The target was the Transposase IS110-like N-terminal domain-containing protein from Spirosoma.

Target sequence: MDIRHCIGIDVSKNTLDWAVYANKGIVWQTQSENSPTAIRAVIKQLQALPDFDRSNCVVCMEHTGLYNAHALEVFFQAQLPIWLEASLHIKQAGGLQRGKSDSIDAQRIAEYAYRFQDRTRLWKPARPVMKKLWDRPCG

Starting minibinder: DDFDDDMTAEENVESALTLLDIIAMFSGEIVARFGRRRRRRGRLSREDLEELIDRVEAAMDALEHARMKLRRAREQ

Computed backbone of the complex, before any changes:
């Protein structure tokens, strides 16, 4: 799979930090509230990026428990591919930065997704997905 | 509020059910994580309790959104 836009999101209780890795670097960054409205607004901005296409992107987040809930729900409904990754895997990929408290920011998550995109495992809800959400414009 | 963003009744219901599924999945993980910490240490620290409270508050927020979507769908 050749992923053109790797979107990294640093998820906190009240805020999301966003970074997009494309081509040879970070091409876009922003911060938003951790709310469905704010997330949808950022998705509109992402869709305006040059050459952006949901078929060759991935949204990567650390597993933060329930702080991911709005992002997971909104991205799933928007049909964006979601990669929910263990914090340890992202930290280990960062190399020899041992012995310091590491804050993993959105840029590092986006870079991780780009570097390790052959290991992408897409998240989906446990329940069956309604077919008409995928095949019809209005459901 | 974004629940008024031209979502159909069916889309609001699907959104709410997705939130409920997420809450159920992650609540089980939270119980396991803090249960293991409690067994290892004999009790949860003040910091552990603050972290757990924050997770409960995130669940409450997600439930409130699910409720609002269902109320919207009922009106449509």
């Amino acid at each position: 799979m050749d992923i053109r836009h790797c979107i990294g999101i640093d998820v906190s209780k009240n805020t999301l930090d966003w970074a997009v890795y494309a081509n040879k670097g970070i091409v876009w960054q922003t911060q938003s509230e951790n709310s469905p409205t704010a997330i949808r607004a950022v998705i509109k901005q992402l869709q305006a990026l040059p050459d952006f296409d949901r078929s060759n992107c991935v949204v990567c987040m650390e597993h933060t428990g329930l702080y991911n809930a709005h992002a997971l729900e909104v991205f799933f409904q928007a049909q964006l591919p979601i990669w929910l990754e263990a914090s340890l895997h992202i930290k280990q990929a960062g190399g020899l930065q041992r012995g310091k408290s590491d804050s993993i920011d959105a840029q590092r998550i986006a870079e991780y997704a780009y570097r390790f995109q052959d290991r992408t495992r897409l998240w989906k809800p446990a329940r069956p997905v309604m077919k008409k959400l995928w095949d019809r414009p209005c459901g | 509020d974004d629940f008024d963003d031209d979502m159909t009744a069916e889309e609001n219901v699907e959104s709410a059910l997705t939130l409920l599924d997420i809450i159920a999945m992650f609540s089980g993980e939270i119980v396991a994580r803090f249960g293991r910490r409690r067994r290892r240490r004999g009790r949860l620290s003040r910091e552990d309790l603050e972290e757990l409270i924050d997770r409960v508050e995130a669940a409450m927020d997600a439930l409130e959104h699910a409720r609002m979507k269902l109320r919207r769908a009922r009106e449509q």

All structures and binding outcomes here were predicted by computation, and none was measured in an experiment.

## Variant 1: Phe26 to Leu

Phe26 to Leu, in the binder's first helix, was worth a look because it improved predicted binding. The phenylalanine had rested against the target's His63, Gly65, Leu66, Leu72 and Leu84. Leucine gave up His63 and Leu84 but picked up Asn68 and Ala69, and binder Ala59 now reached target Leu66. The smaller side chain probably let the helices settle better, although binder Glu14 and Thr18 lost their bonds to target Arg127. This became the working design.

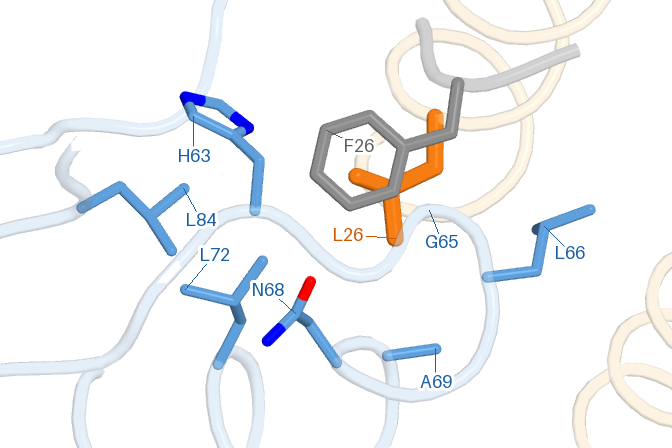
Phe26 to Leu near target His63, Leu66 and Leu72, with the old side chain gray, the new one orange and target residues blue. Throughout, dashed lines are the polar contacts of just the one model drawn; the text goes by what most predictions agree on, which may be fewer bonds.

## Variant 2: Asp21 to Glu and Ile30 to Val

With Asp21 to Glu and Ile30 to Val in the first helix, the target was expected to be held more tightly. Glu21 kept the aspartate's hydrogen bonds to the backbone of target Ala126 and Arg127, and its longer side chain added a salt bridge to Arg127 and packing against Pro125 and Arg127. Val30 touched target Leu66, whereas isoleucine had touched Gly65. Binder Arg55 lost its hydrogen bond to the backbone of target Thr64. Neither mutation was tried alone, so the gain belonged to the pair, and both were carried forward.

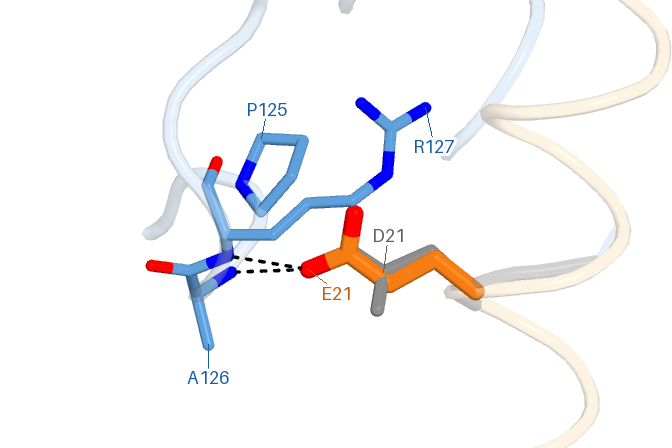
Asp21 to Glu beside target Pro125, Ala126 and Arg127.

## Variant 3: Glu29 to Asp

Against the working design, Glu29 to Asp was predicted to be about equivalent. This first-helix glutamate had leaned on target His63 and hydrogen-bonded to it, while the shorter aspartate only grazed His63 and Gly65. That bond apparently contributed little. The working design kept Glu29.

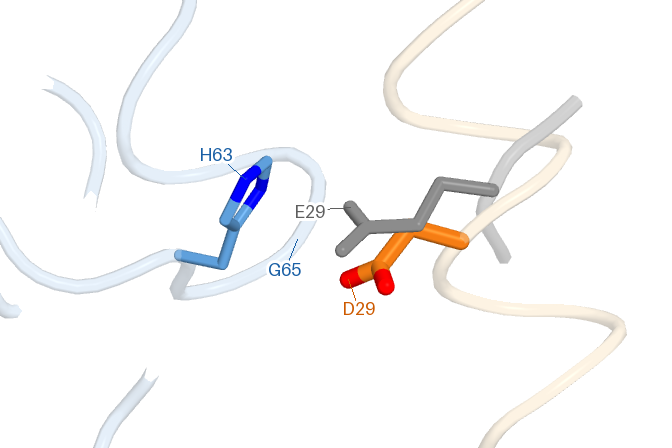
Glu29 to Asp with target His63 and Gly65.

## Variant 4: Lys69 to Glu

The Lys69 to Glu variant's predicted grip on the target was far looser than before. Lys69, in the binder's second helix, had sat close to target Arg40, so reversing its charge might have seemed helpful. Instead the binder took a different pose, with Glu69 just brushing target Leu88. The contacts did not explain why the lysine was preferred, and the mutation was dropped.

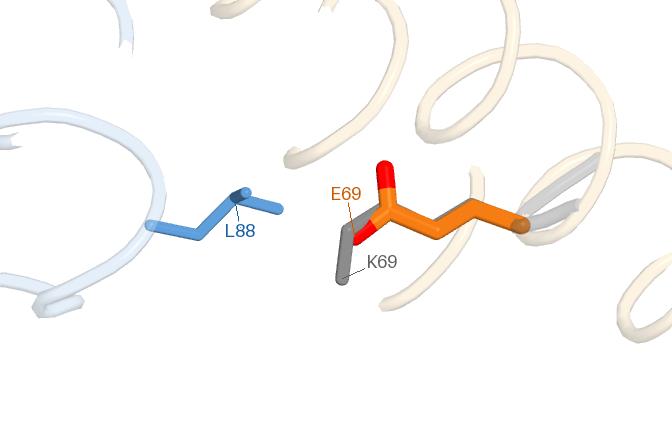
Lys69 to Glu near target Leu88, with the old binder laid onto the new pose.

## Variant 5: Ile22 to Leu

After Ile22 to Leu, computed binding to the target was reduced. From the first helix, Ile22 had nestled among target Ala69, Leu72, Glu73 and Trp123. Leucine lost Ala69, and binder Thr18 came away from target Phe76. New contacts from binder Val30 and Arg55 did not make up the difference. Since the two side chains are the same size, the position of the branch probably mattered. Ile22 stayed.

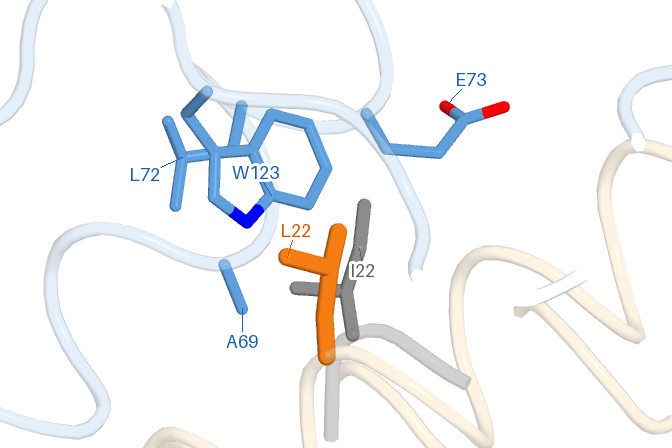
Ile22 to Leu among target Ala69, Leu72, Glu73 and Trp123.

## Variant 6: Glu57 to Asp and Ala62 to Glu

In the variant with Glu57 to Asp and Ala62 to Glu, both in the second helix, predicted recognition of the target was far poorer. Shortening residue 57 removed its salt bridge to target Lys13. Glu62 pressed against target Ala69 and His70, which alanine had hardly reached, and hydrogen-bonded to His70. Contacts shifted elsewhere too, with binder Thr18, Glu29 and Val30 losing interactions while Glu11, Arg33 and Arg55 gained some. The lost salt bridge, crowding at position 62 or both could have been responsible. Neither mutation was kept.

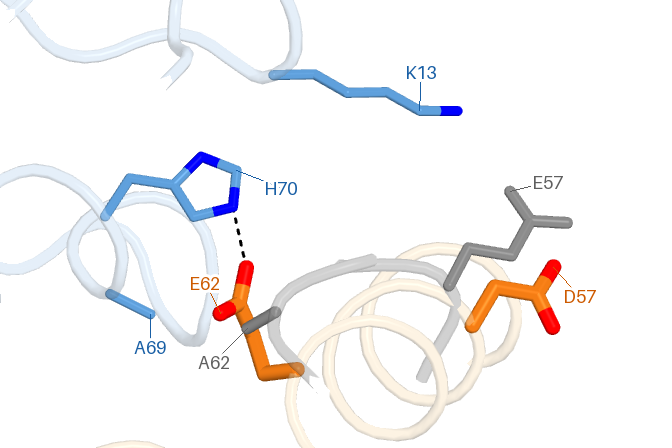
Glu57 to Asp and Ala62 to Glu with target Lys13, Ala69 and His70.

## Variant 7: Leu17 to Ser

Leu17 to Ser was of interest because it left predicted binding about where it was. This first-helix leucine had only skimmed target Arg127, and serine made similarly faint contact with Lys131. Trading a hydrophobic side chain for a small polar one presumably cost little because there was little packing to lose. The working design was unchanged.

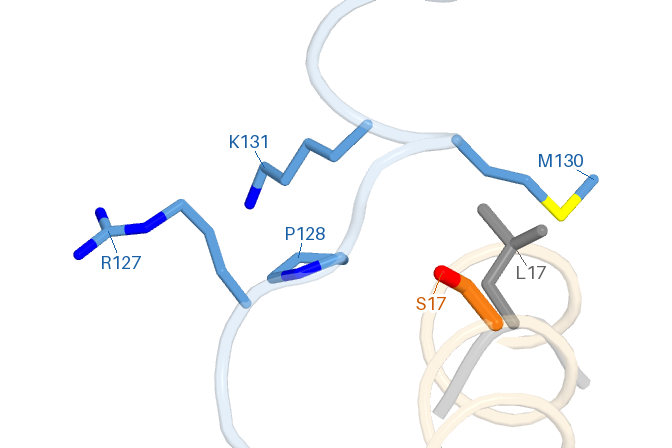
Leu17 to Ser near target Arg127, Pro128, Met130 and Lys131.

## Variant 8: Glu14 to Lys

Had Glu14 to Lys been adopted, the target would have been held about equally tightly, according to the prediction. In the working design, this first-helix glutamate lay at the fringe of target Gln77, Arg127 and Val129. Lysine grazed only Gln77, and binder Val30 gained contact with target Gly65. Glu14 had already lost its salt bridge in variant 1, which may be why the charge reversal was tolerated. Glu14 was retained.

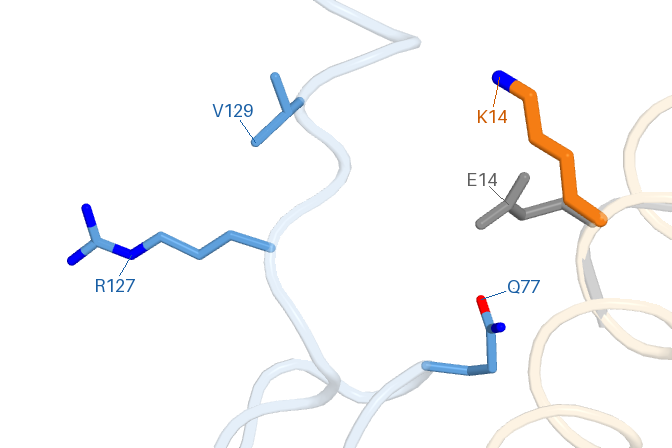
Glu14 to Lys near target Gln77, Arg127 and Val129.

## Variant 9: Leu19 to Ile

Compared with the working design, Leu19 to Ile came out roughly level in modelled binding. Either side chain lay against target Glu73 from the first helix, and binder Val30 again picked up target Gly65. Unlike position 22, this site seemed indifferent to where the side chain branched. Leu19 remained.

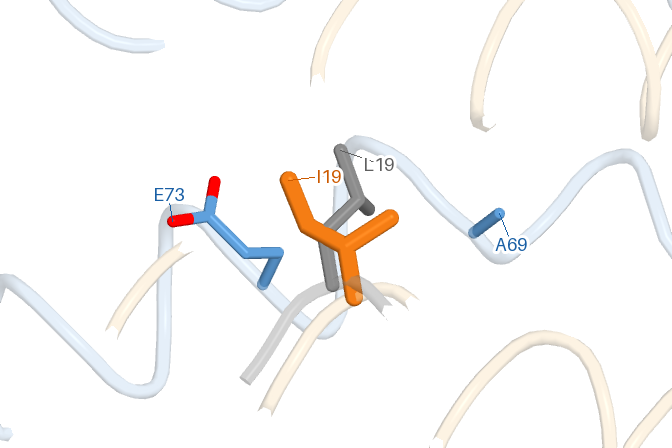
Leu19 to Ile beside target Ala69 and Glu73.

## Variant 10: Ile23 to Arg

The Ile23 to Arg variant's computed hold on the target was much weaker. Ile23, in the first helix, had made only light contact with target Leu66. With arginine the binder could not be placed reliably, so there were no new contacts to interpret. A long, charged side chain may have been hard to accommodate beside that hydrophobic patch. The mutation was discarded.

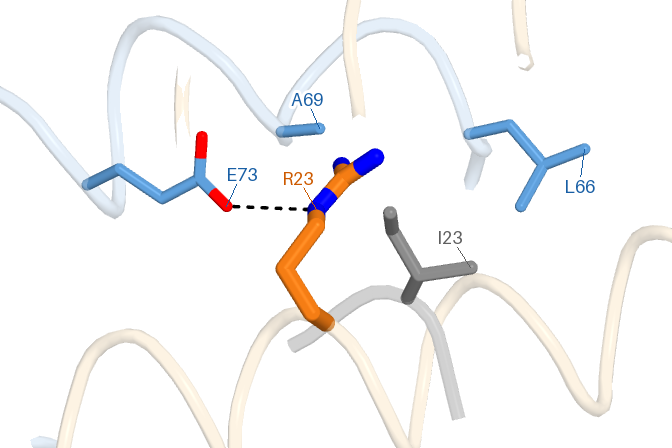
Ile23 to Arg with target Leu66, Ala69 and Glu73.

## Variant 11: Thr18 to Trp

Following Thr18 to Trp, predicted binding fell sharply. This first-helix threonine had touched target Phe76 and hydrogen-bonded to Gln77, a combination suited to a small side chain with both a methyl and a hydroxyl. The variant gave no trustworthy binding arrangement. The likeliest reading was that the indole ring was too bulky for the space, and Thr18 was kept.

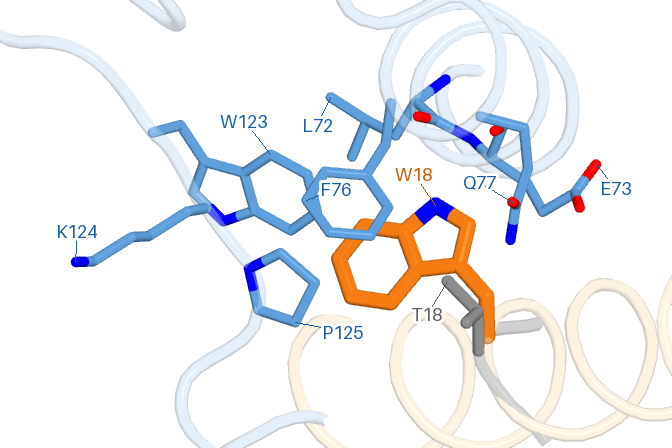
Thr18 to Trp near target Phe76, Gln77 and Trp123, with the variant laid onto the earlier design's pose.

## Variant 12: Asp54 to Tyr and Lys69 to Tyr

With Asp54 to Tyr and Lys69 to Tyr in the second helix, modelled recognition of the target was much poorer. Asp54 had formed a salt bridge with target Lys13, which a neutral tyrosine could not replace, and Lys69 had been near target Arg40. The variant's position on the target was too uncertain to read. Since changing Lys69 alone had already been costly, the loss could not be pinned on position 54. Both mutations were left behind.

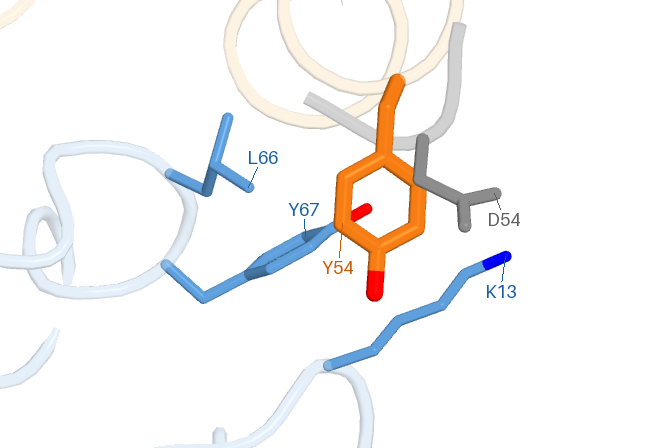
Asp54 to Tyr with target Lys13, Leu66 and Tyr67.

## Variant 13: Leu26 to Lys

Leu26 to Lys deserved attention because it severely impaired predicted binding. Leucine had fitted against target Gly65, Leu66, Asn68, Ala69 and Leu72. Lysine replaced that packing with hydrogen bonds to Asn68 and the Gly65 backbone, while binder Thr18, Glu29 and Arg55 also lost interactions. Those bonds probably could not pay for the lost hydrophobic contact and for drawing a charge out of water. Leu26 stayed.

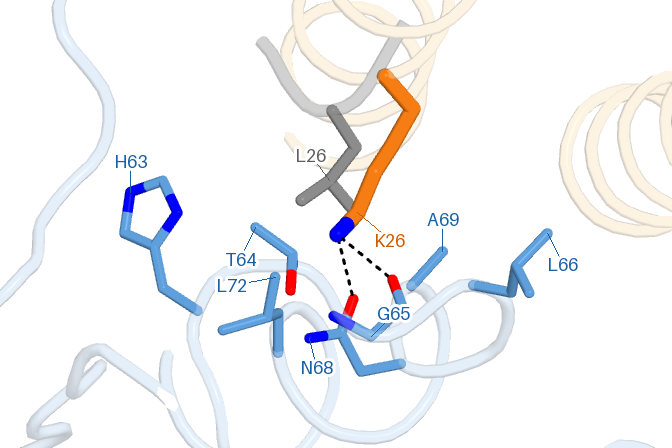
Leu26 to Lys among target Gly65, Leu66, Asn68, Ala69 and Leu72.

## Variant 14: Leu26 to Tyr

With Leu26 to Tyr in place, the target was predicted to be held far more weakly. Tyrosine kept most of leucine's partners and hydrogen-bonded to target His63 and Asn68, but lost Ala69. Binder Thr18, Glu29 and Val30 also gave up interactions with target Phe76, His63 and Leu66, respectively. Phenylalanine, lysine and tyrosine all missed Ala69 and all trailed leucine, suggesting that a compact aliphatic fit mattered more here than extra hydrogen bonds. The working design kept its leucine.

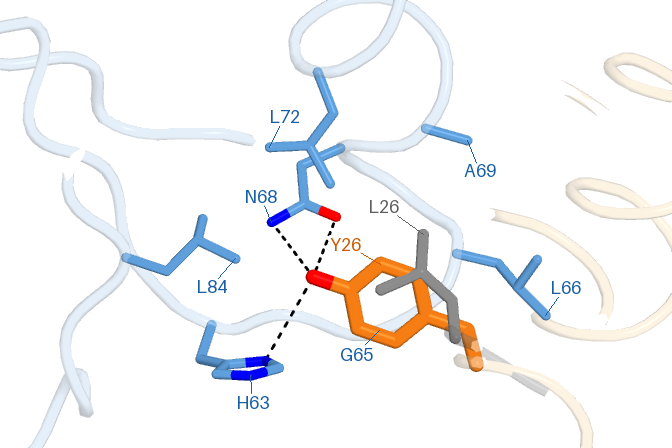
Leu26 to Tyr among target His63, Asn68, Ala69, Leu72 and Leu84.

## Variant 15: Glu29 to Gly and Ala58 to Arg

Set against the working design, Glu29 to Gly with Ala58 to Arg was far weaker in predicted binding. Glu29 had bonded to target His63, and Ala58, in the second helix, had sat against target Leu66 and Tyr67. No dependable pose emerged for the variant. Arginine may have overfilled the alanine's space, and glycine may have destabilized the first helix. The earlier tolerance of Asp29 did not rule out a cost for glycine, so the effects could not be separated. Neither mutation was adopted.

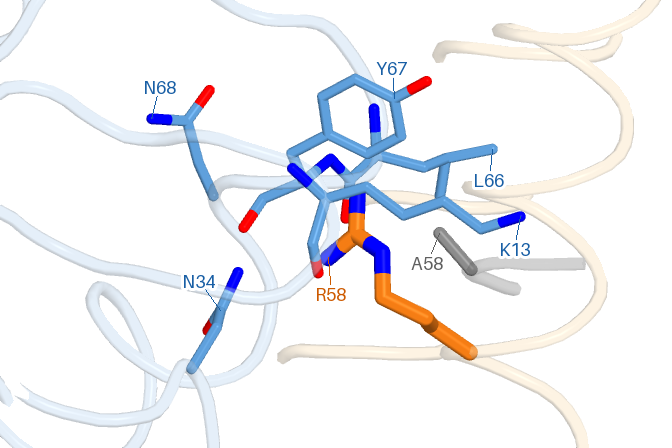
Ala58 to Arg near target Leu66, Tyr67 and Asn68, with the variant laid onto the earlier design's pose.

## Variant 16: Lys69 to Leu

The Lys69 to Leu variant's modelled grip was much looser than the working design's. Leucine removed the positive charge near target Arg40, yet the binder again shifted pose, leaving residue 69 in glancing contact with target Leu88. Both an acidic and a hydrophobic replacement had now fared badly on their own. Lysine seemed to support the original pose in some way the contacts did not reveal, and it was retained.

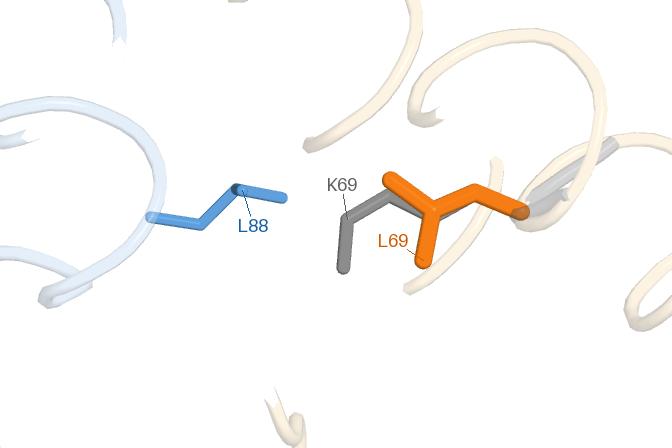
Lys69 to Leu near target Leu88, with the old binder laid onto the new pose.

## Variant 17: Arg55 to Gln

After Arg55 to Gln, predicted binding to the target was greatly improved. In the working design, this second-helix arginine had rested only on target Tyr67. Glutamine lay against Gly65, Leu66 and Tyr67 and hydrogen-bonded to the backbone of Thr64 and Leu66. Binder Val30 and Asp54 gained contact with target Gly65 and Tyr67, respectively, while binder Glu21 let go of target Pro125. A shorter, neutral amide can both donate and accept hydrogen bonds, which likely suited the backbone where the target's loop entered a helix. This became the working design.

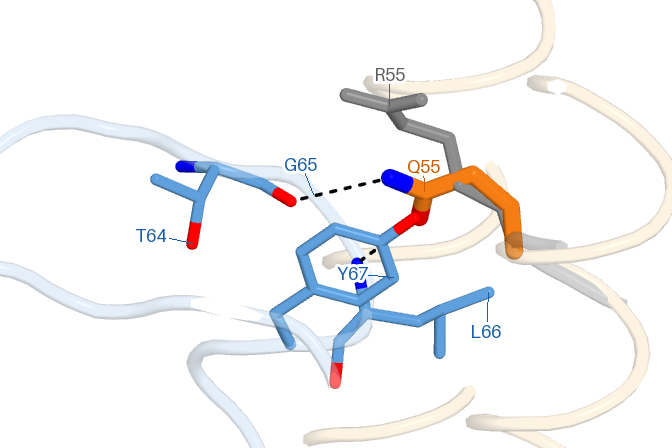
Arg55 to Gln with target Thr64, Gly65, Leu66 and Tyr67.

## The final design

The best design overall was variant 17, combining Asp21 to Glu, Phe26 to Leu, Ile30 to Val and Arg55 to Gln. It was predicted to bind far better than the starting minibinder, and its interface was modelled with confidence.

Final sequence: DDFDDDMTAEENVESALTLLEIIAMLSGEVVARFGRRRRRRGRLSREDLEELIDQVEAAMDALEHARMKLRRAREQ

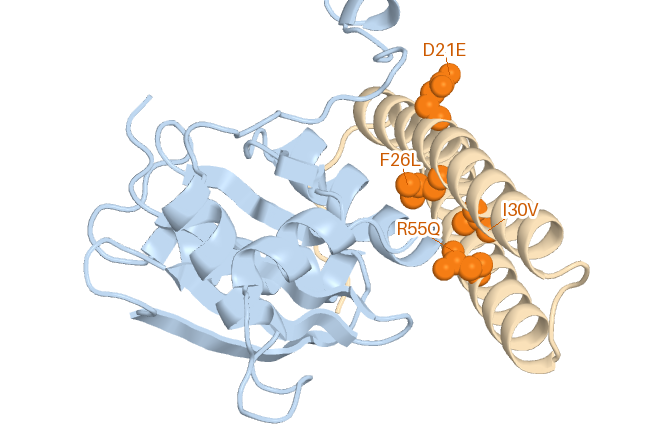
The whole final complex, with the target pale blue, the binder pale orange and the side chains that differ from the start as orange spheres.

## What this target wanted from a binder

The predictions favored a closely fitted hydrophobic center over target Leu66, Ala69, Leu72 and Trp123. On the binder's first helix, that meant isoleucine at 22 and leucine at 26, flanked by Met25 and Val30, with a small residue such as Thr18 against target Phe76. On the second helix, they favored glutamine at 55 to engage the backbone of target Thr64 and Leu66, with the small Ala58 and Ala59 alongside.

Around that center, the favored design paired acidic side chains with the target's basic ones: binder Glu21 with Arg127, binder Asp54 and Glu57 with Lys13, and binder Asp4 with Arg40. None of these pairings was tested in isolation. Binder positions 14, 17, 19 and 29 each tolerated a single mutation without gaining from it.

The predictions argued against aromatic or charged residues at binder position 26, arginine at 23, tryptophan at 18 and replacing Lys69, despite its like-charged neighbor on the target. Larger side chains at 54, 58 and 62 were also suspect, though they appeared only in paired mutations. Added hydrogen bonds accompanied better predicted binding only when the central packing was preserved.